# A nanobody against an RNA 2',3'-cyclic phosphodiesterase

The target, RNA 2',3'-cyclic phosphodiesterase from Algiphilus sp.: MRRPLRAAQSSAAGHDERLFFALWPDAPLRDALCRYQRHPDAGGRPIANCQLHLTLAFAGRVSPAQGQGLRDAAATVTESRFFLSLDWLDHFRATRVQWLGPRRPPDALLRLAAVLRGHCRAAGIAQPEANFQPHVTLQRQIRRPLRGAVAPALGWWVDHFVLVESGAQGRAGDYRVVSRWPLR

The starting binder, a nanobody of 122 residues: QVQLQESGGGLVQAGGSLRLSCAASGTISSFDGYGWYRQAPGKEREFVATIDSDGDTDYADSVKGRFTISRDNAKNTVYLQMNSLKPEDTAVYYCAVEKFYGGSGSGISTYWGQGTQVTVSS

The binder's CDR3 lies across target H53, T55, F58, F92, V97, T137 and Y175, and reaches the target loop P128 to A130. Alongside it, aspartates of CDR2 pair with target R93 and R96. Numbering is sequential along each chain and follows no antibody scheme.

All structures and effects here come from computation, not from experiment. Each mutant is built on the running best, and its replacements carry forward only if it takes over that role.

## CDR3 near target R140

S104E replaces a binder serine that only grazes target I47, Q51, R140 and their neighbours. With S104E, the predicted affinity of the binder for the target rises, and the mutant becomes the running best. The glutamate forms salt bridges with target R45 and R140 and rests against I47 and Q51. A longer, negative side chain probably suits this basic patch.

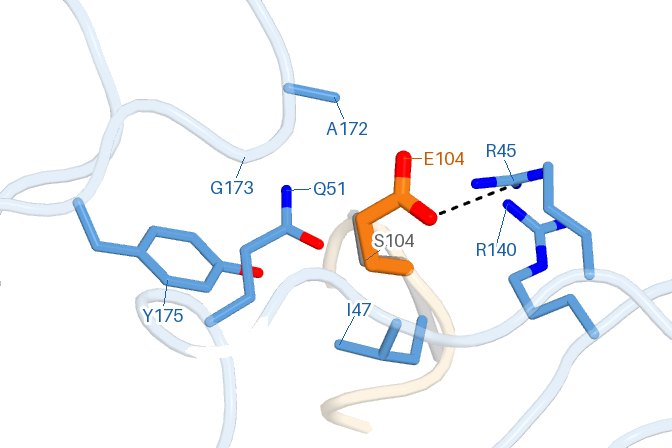
S104E near target R45, I47, Q51 and R140, with the old side chain in gray, the new one in orange and target residues in blue. Dashes in these pictures mark polar contacts in a single prediction; the text counts only contacts that most of the models share.

## Around target F92 to V97

D32G and Y34F change CDR1, where binder D32 brushes target A94 and T95, and Y34 brushes A94. In terms of binding the target, the pair is predicted to make the binder inferior to the running best. Those light contacts persist, but binder Q1 loses its hydrogen bond to target E129, F100 leaves target V97, and Y111 leaves target A130. The harm may therefore be indirect, through the seating of the loops.

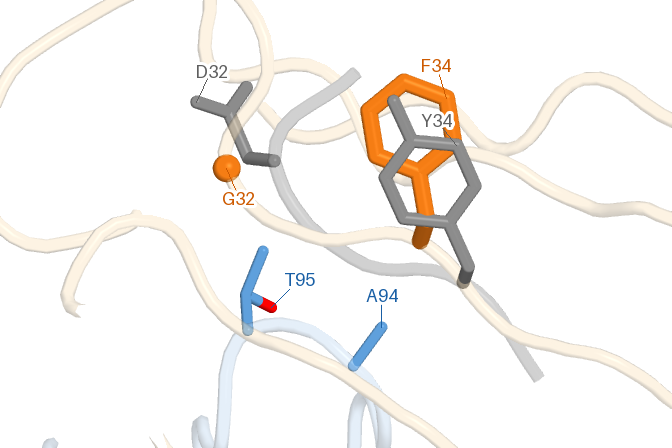
D32G and Y34F beside target A94 and T95.

T110S removes a methyl group from a CDR3 residue in marginal contact with target F92, A130 and N131. As a variant of the running best, T110S is predicted to be a much weaker binder. It cannot be placed reliably on the target. The old contacts do not explain so large a loss, though the branched threonine may help shape the loop.

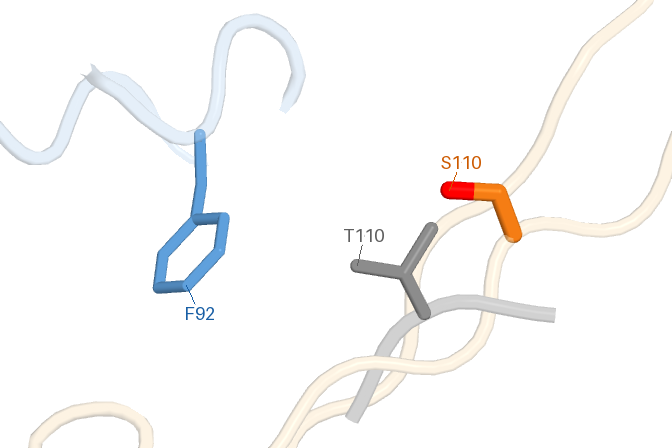
T110S beside target F92.

D32S and G103H come together. Binder D32 skims target A94 and T95, while the backbone of G103 hydrogen-bonds to target Y175. The computed effect on binding is strongly negative, and no dependable complex emerges. The loop may need glycine's small size or flexibility at 103, but D32S could share the blame.

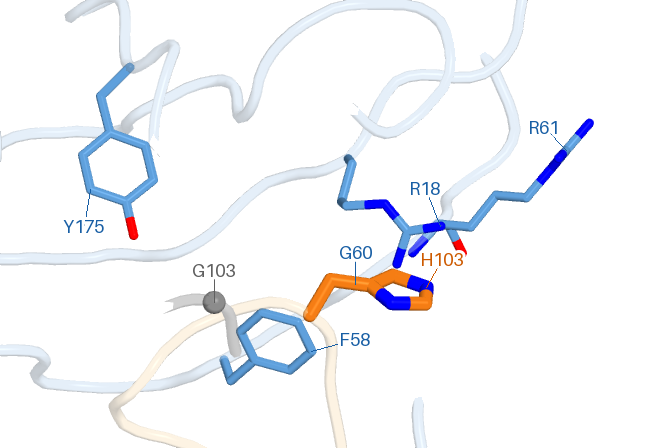
G103H laid onto the earlier design's pose, near target R18, F58, R61 and Y175.

I108T changes a binder isoleucine that lies against target F92 and V97. With I108T, the modelled affinity falls sharply. Threonine keeps the contact with F92 but loses V97, and binder Q1 loses its hydrogen bond to target E129. A shorter, more polar side chain probably covers this hydrophobic patch poorly.

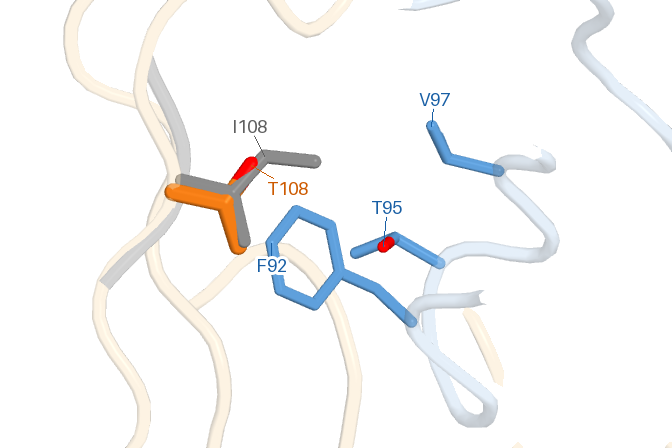
I108T with target F92, T95 and V97.

## Target T55, F58 and the surrounding strands

D52S replaces a CDR2 aspartate salt-bridged to target R96, and G107A adds a methyl group where CDR3 just meets target T55. In terms of binding, the pair is expected to make the binder superior to the running best, and both replacements carry forward. Binder A107 now sits against target F58, while S52 gives up the salt bridge and only grazes target A94. The new nonpolar contact may outweigh that loss, but neither replacement is tested alone.

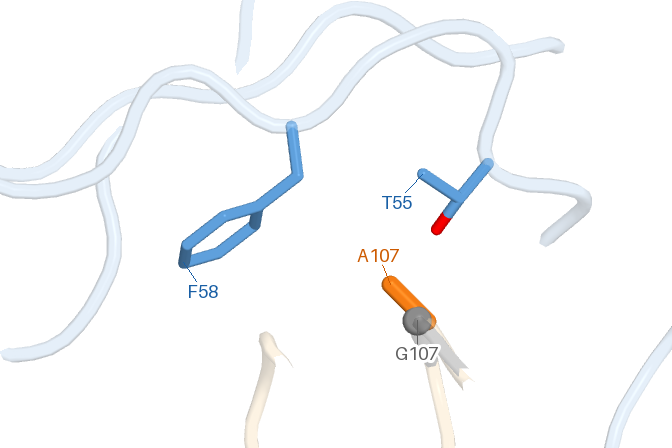
G107A with target T55 and F58.

Y34P is paired with G105F. Binder Y34 lightly touches target A94, and the backbone of G105 hydrogen-bonds to target H135 and T137. This variant of the running best is a far weaker binder in the prediction, with no trustworthy bound arrangement. A phenyl ring may not fit where the backbone approaches so closely, and proline could distort the binder around position 34.

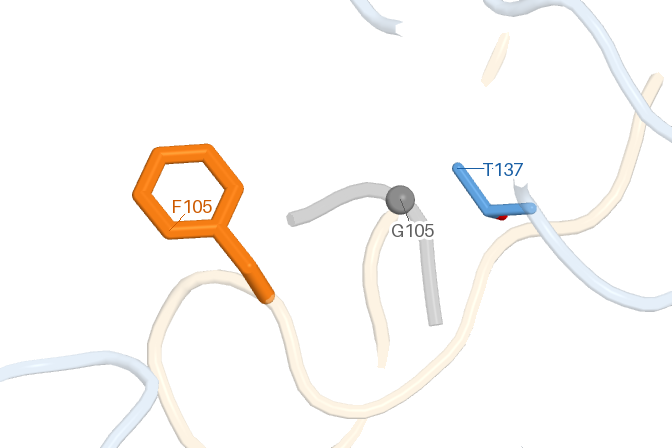
G105F laid onto the earlier design's pose, beside target T137.

G33I enlarges a CDR1 glycine that makes only glancing contact with target A94 and T95. Its predicted effect on binding is strongly negative. The binder's placement becomes uncertain, which suggests that the position lacks room for a branched side chain or needs a backbone shape that favours glycine.

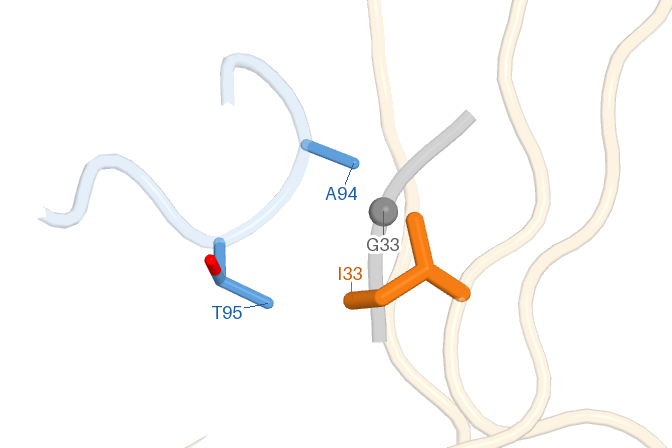
G33I next to target A94 and T95.

E98V and G103L both alter CDR3. Binder E98 lies against target F92, A94 and T95, and hydrogen-bonds to the backbone of R93 to T95 and the side chain of T95. Binder G103 bonds through its backbone to target Y175. With these replacements, predicted affinity drops steeply, and no reliable complex is found. Valine cannot reproduce glutamate's hydrogen bonds, and leucine may crowd the loop; either could be responsible.

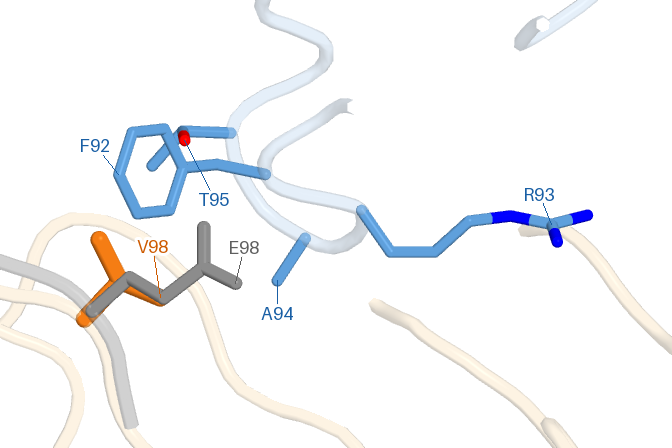
E98V laid onto the earlier design's pose, with target F92, R93, A94 and T95.

S106D and I108L come together. Binder S106 rests on target H53 with a backbone hydrogen bond to T55, and I108 covers target F92 and V97. In terms of binding, the mutant is predicted to be far inferior to the running best. D106 keeps the serine's contacts and adds a hydrogen bond to target Y175, but L108 misses target V97, and binder F100 leaves target R140. Losing V97 echoes I108T, so isoleucine's shape may matter, although the new charge at 106 could also carry a cost.

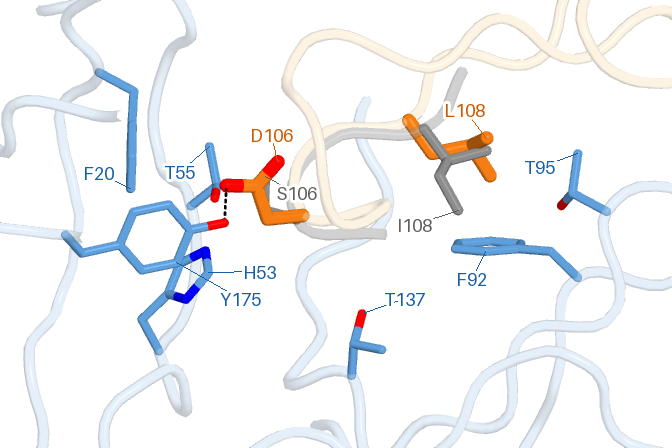
S106D and I108L among target H53, T55, F92 and Y175.

## CDR3 between target P128 and R140

Y101K and S106R add positive charge to the binder. Y101 lies against target F58 and P128, and S106 engages target H53 and T55. As a variant of the running best, this is computed to be a much weaker binder. It docks differently, with K101 grazing target N131 and R106 hydrogen-bonding to target Q133. Long cationic side chains plausibly fit badly in the original site, which is bordered by arginines.

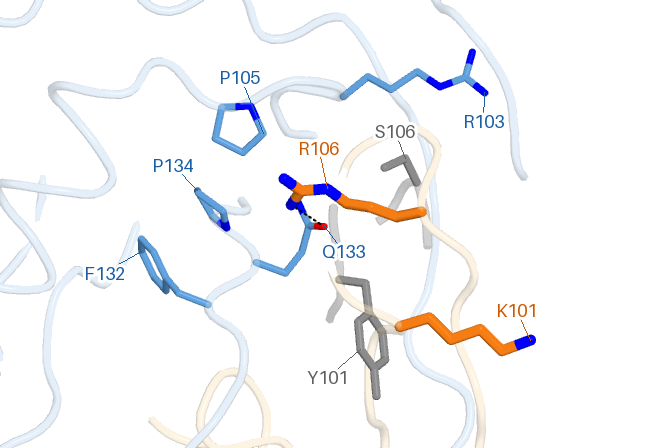
S106R and Y101K, with the old binder laid onto the new pose, near target F132, Q133 and P134.

G33N and Y101N replace the binder glycine bordering target A94 and T95 and the tyrosine lying on target F58 and P128. The modelled effect on binding is strongly negative, leaving no convincing placement. Asparagine lacks the ring's broad surface, and G33I has already suggested that position 33 is sensitive, so both may contribute.

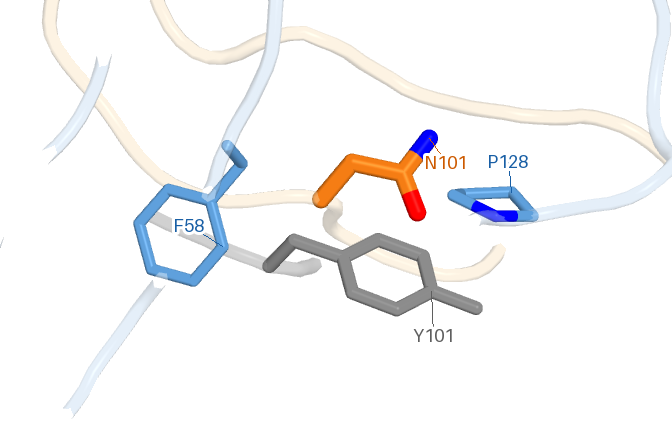
Y101N laid onto the earlier design's pose, with target F58 and P128.

E104G is combined with Y111D. In the running best, binder E104 pairs with target R45 and contacts I47 and Q51, while Y111 rests on target A130. With these replacements, the expected affinity falls a long way. The bound structure is uncertain, but removing a salt bridge and an aromatic contact together is a likely cause.

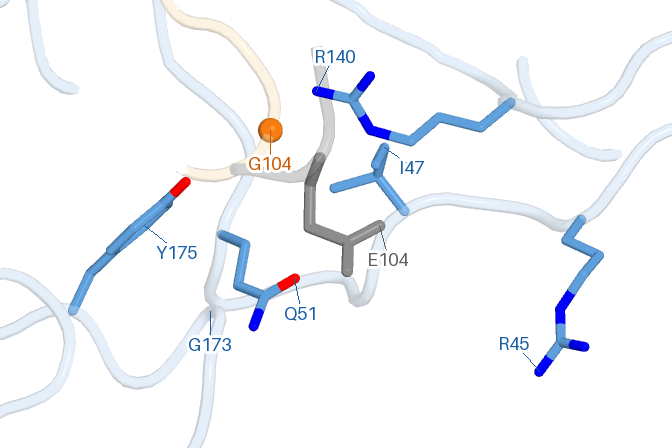
E104G with target R45, I47, Q51 and R140.

Y101D and Y111F change the binder tyrosines that meet target F58 and P128, and target A130, respectively. In terms of predicted binding, the pair leaves the binder far inferior to the running best. D101 keeps F58 but loses P128, while F111 touches both P128 and A130. Other CDR3 contacts shift: binder E104 regains its salt bridge to target R140, for example, while E98 loses its hydrogen bond to target R93. Every mutant so far lacking Y101 fares badly, which points to that ring, though each carries another replacement too.

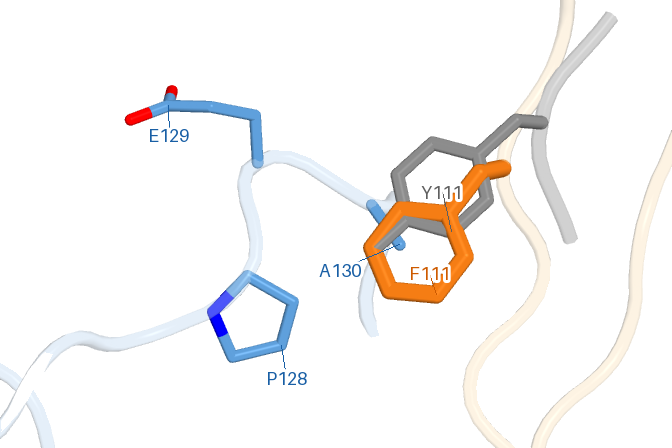
Y111F beside target P128, E129 and A130.

F100P and S109V replace a binder phenylalanine that now leans on target R140 and a serine that skims target P128 and A130. The variant is predicted to be a far weaker binder, and its position on the target is unresolved. Proline restricts the backbone and removes an amide hydrogen, so it may disrupt CDR3, but its effect cannot be separated from the valine's.

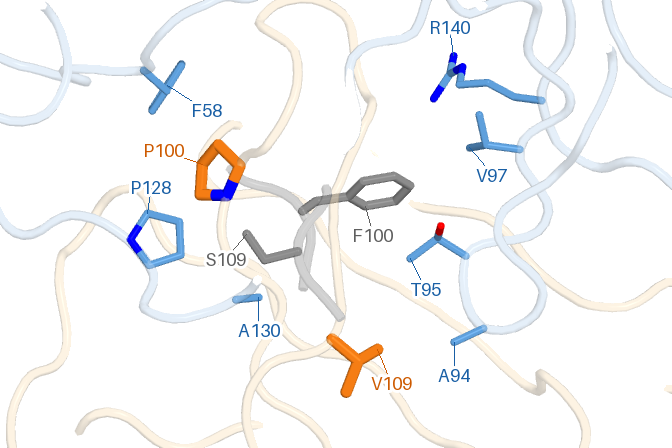
F100P and S109V among target V97, P128, A130 and R140.

E104Y and S109Y introduce aromatic rings. Binder E104 has a salt bridge to target R45 and contacts with I47 and Q51, while S109 hardly reaches target P128 and A130. The predicted effect on binding is negative. Y104 lies against target I47, R140 and G173, and Y109 against target P128 and A130, but the salt bridge is gone and binder F100 loses target R140. The added packing apparently does not make up for these losses.

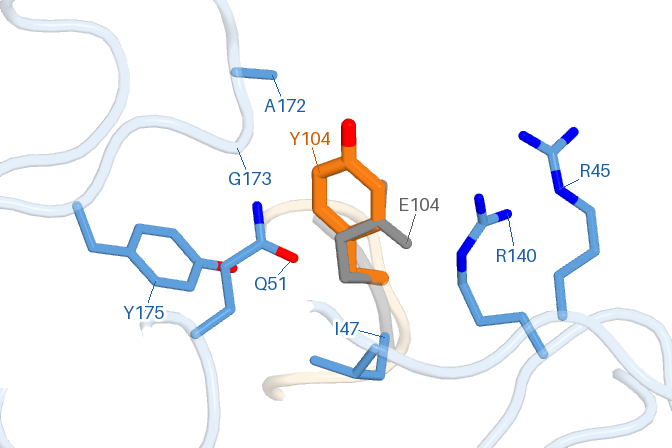
E104Y near target R45, I47, R140 and G173.

F31R and F100R replace binder phenylalanines. F31 in CDR1 has no consistent contact with the target, and F100 leans on target R140. With this pair, predicted affinity rises, and the mutant becomes the running best. R31 still has no steady partner, while R100 settles against target T95. Binder E98 stops packing against T95 but keeps its hydrogen bonds, and E104 regains its salt bridge to target R140. Removing the ring at 100 may free R140 for that pairing, although an indirect benefit from R31 is also possible.

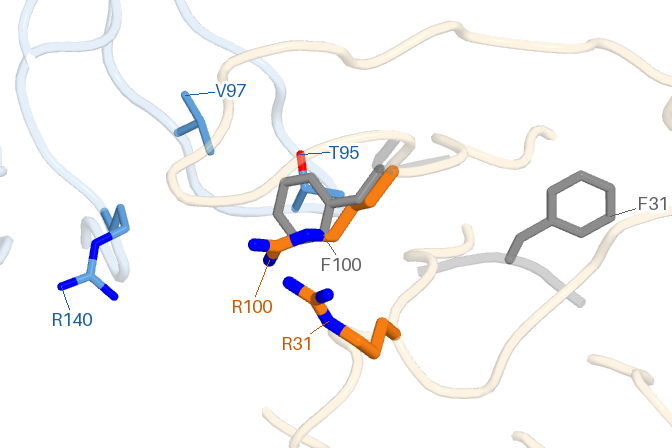
F100R and F31R, with target T95, V97 and R140.

## The whole interface

The overall best design carries F31R, D52S, F100R, S104E and G107A, and is predicted to bind far better than the starting nanobody.

Its sequence: QVQLQESGGGLVQAGGSLRLSCAASGTISSRDGYGWYRQAPGKEREFVATISSDGDTDYADSVKGRFTISRDNAKNTVYLQMNSLKPEDTAVYYCAVEKRYGGEGSAISTYWGQGTQVTVSS

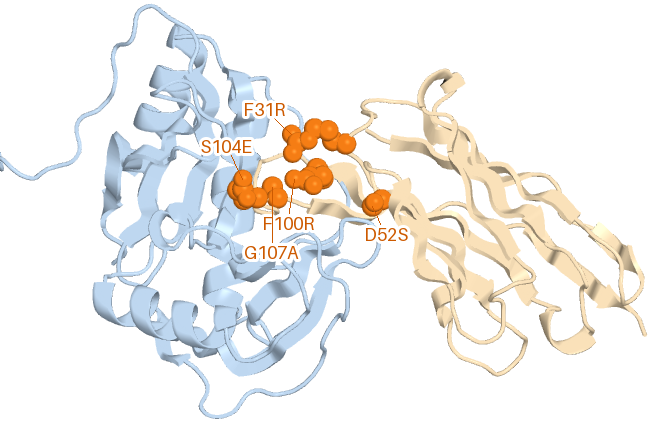
The final complex, with the target in pale blue, the binder in pale orange and side chains that differ from the start as orange spheres.

The predictions favour a binder that meets the target's arginines with acidic side chains: D56 for target R96, D58 for target R93 and E104 for target R140. Binder E98 adds hydrogen bonds to target R93 to T95, while F47 and T50 rest against R93. Placement seems to matter more than net charge, since the best design also gains arginines at 31 and 100.

They also favour closely fitted nonpolar contacts: isoleucine at binder 108 for target F92 and V97, tyrosine at 101 for target F58 and P128, and alanine at 107 for F58. Small residues at binder 103, 105 and 106 probably let the CDR3 backbone reach its hydrogen-bond partners, target Y175, H135, T137 and T55.

The clearest things to avoid, each tested alone, are isoleucine at binder 33, threonine at 108 and serine at 110. Paired replacements also argue, less directly, against bulk at 103, 105 or 106, proline at 34 or 100, and giving up E98, Y101 or E104. In these predictions, extra contacts do not guarantee a gain, and a residue that scarcely meets the target is not necessarily free to change.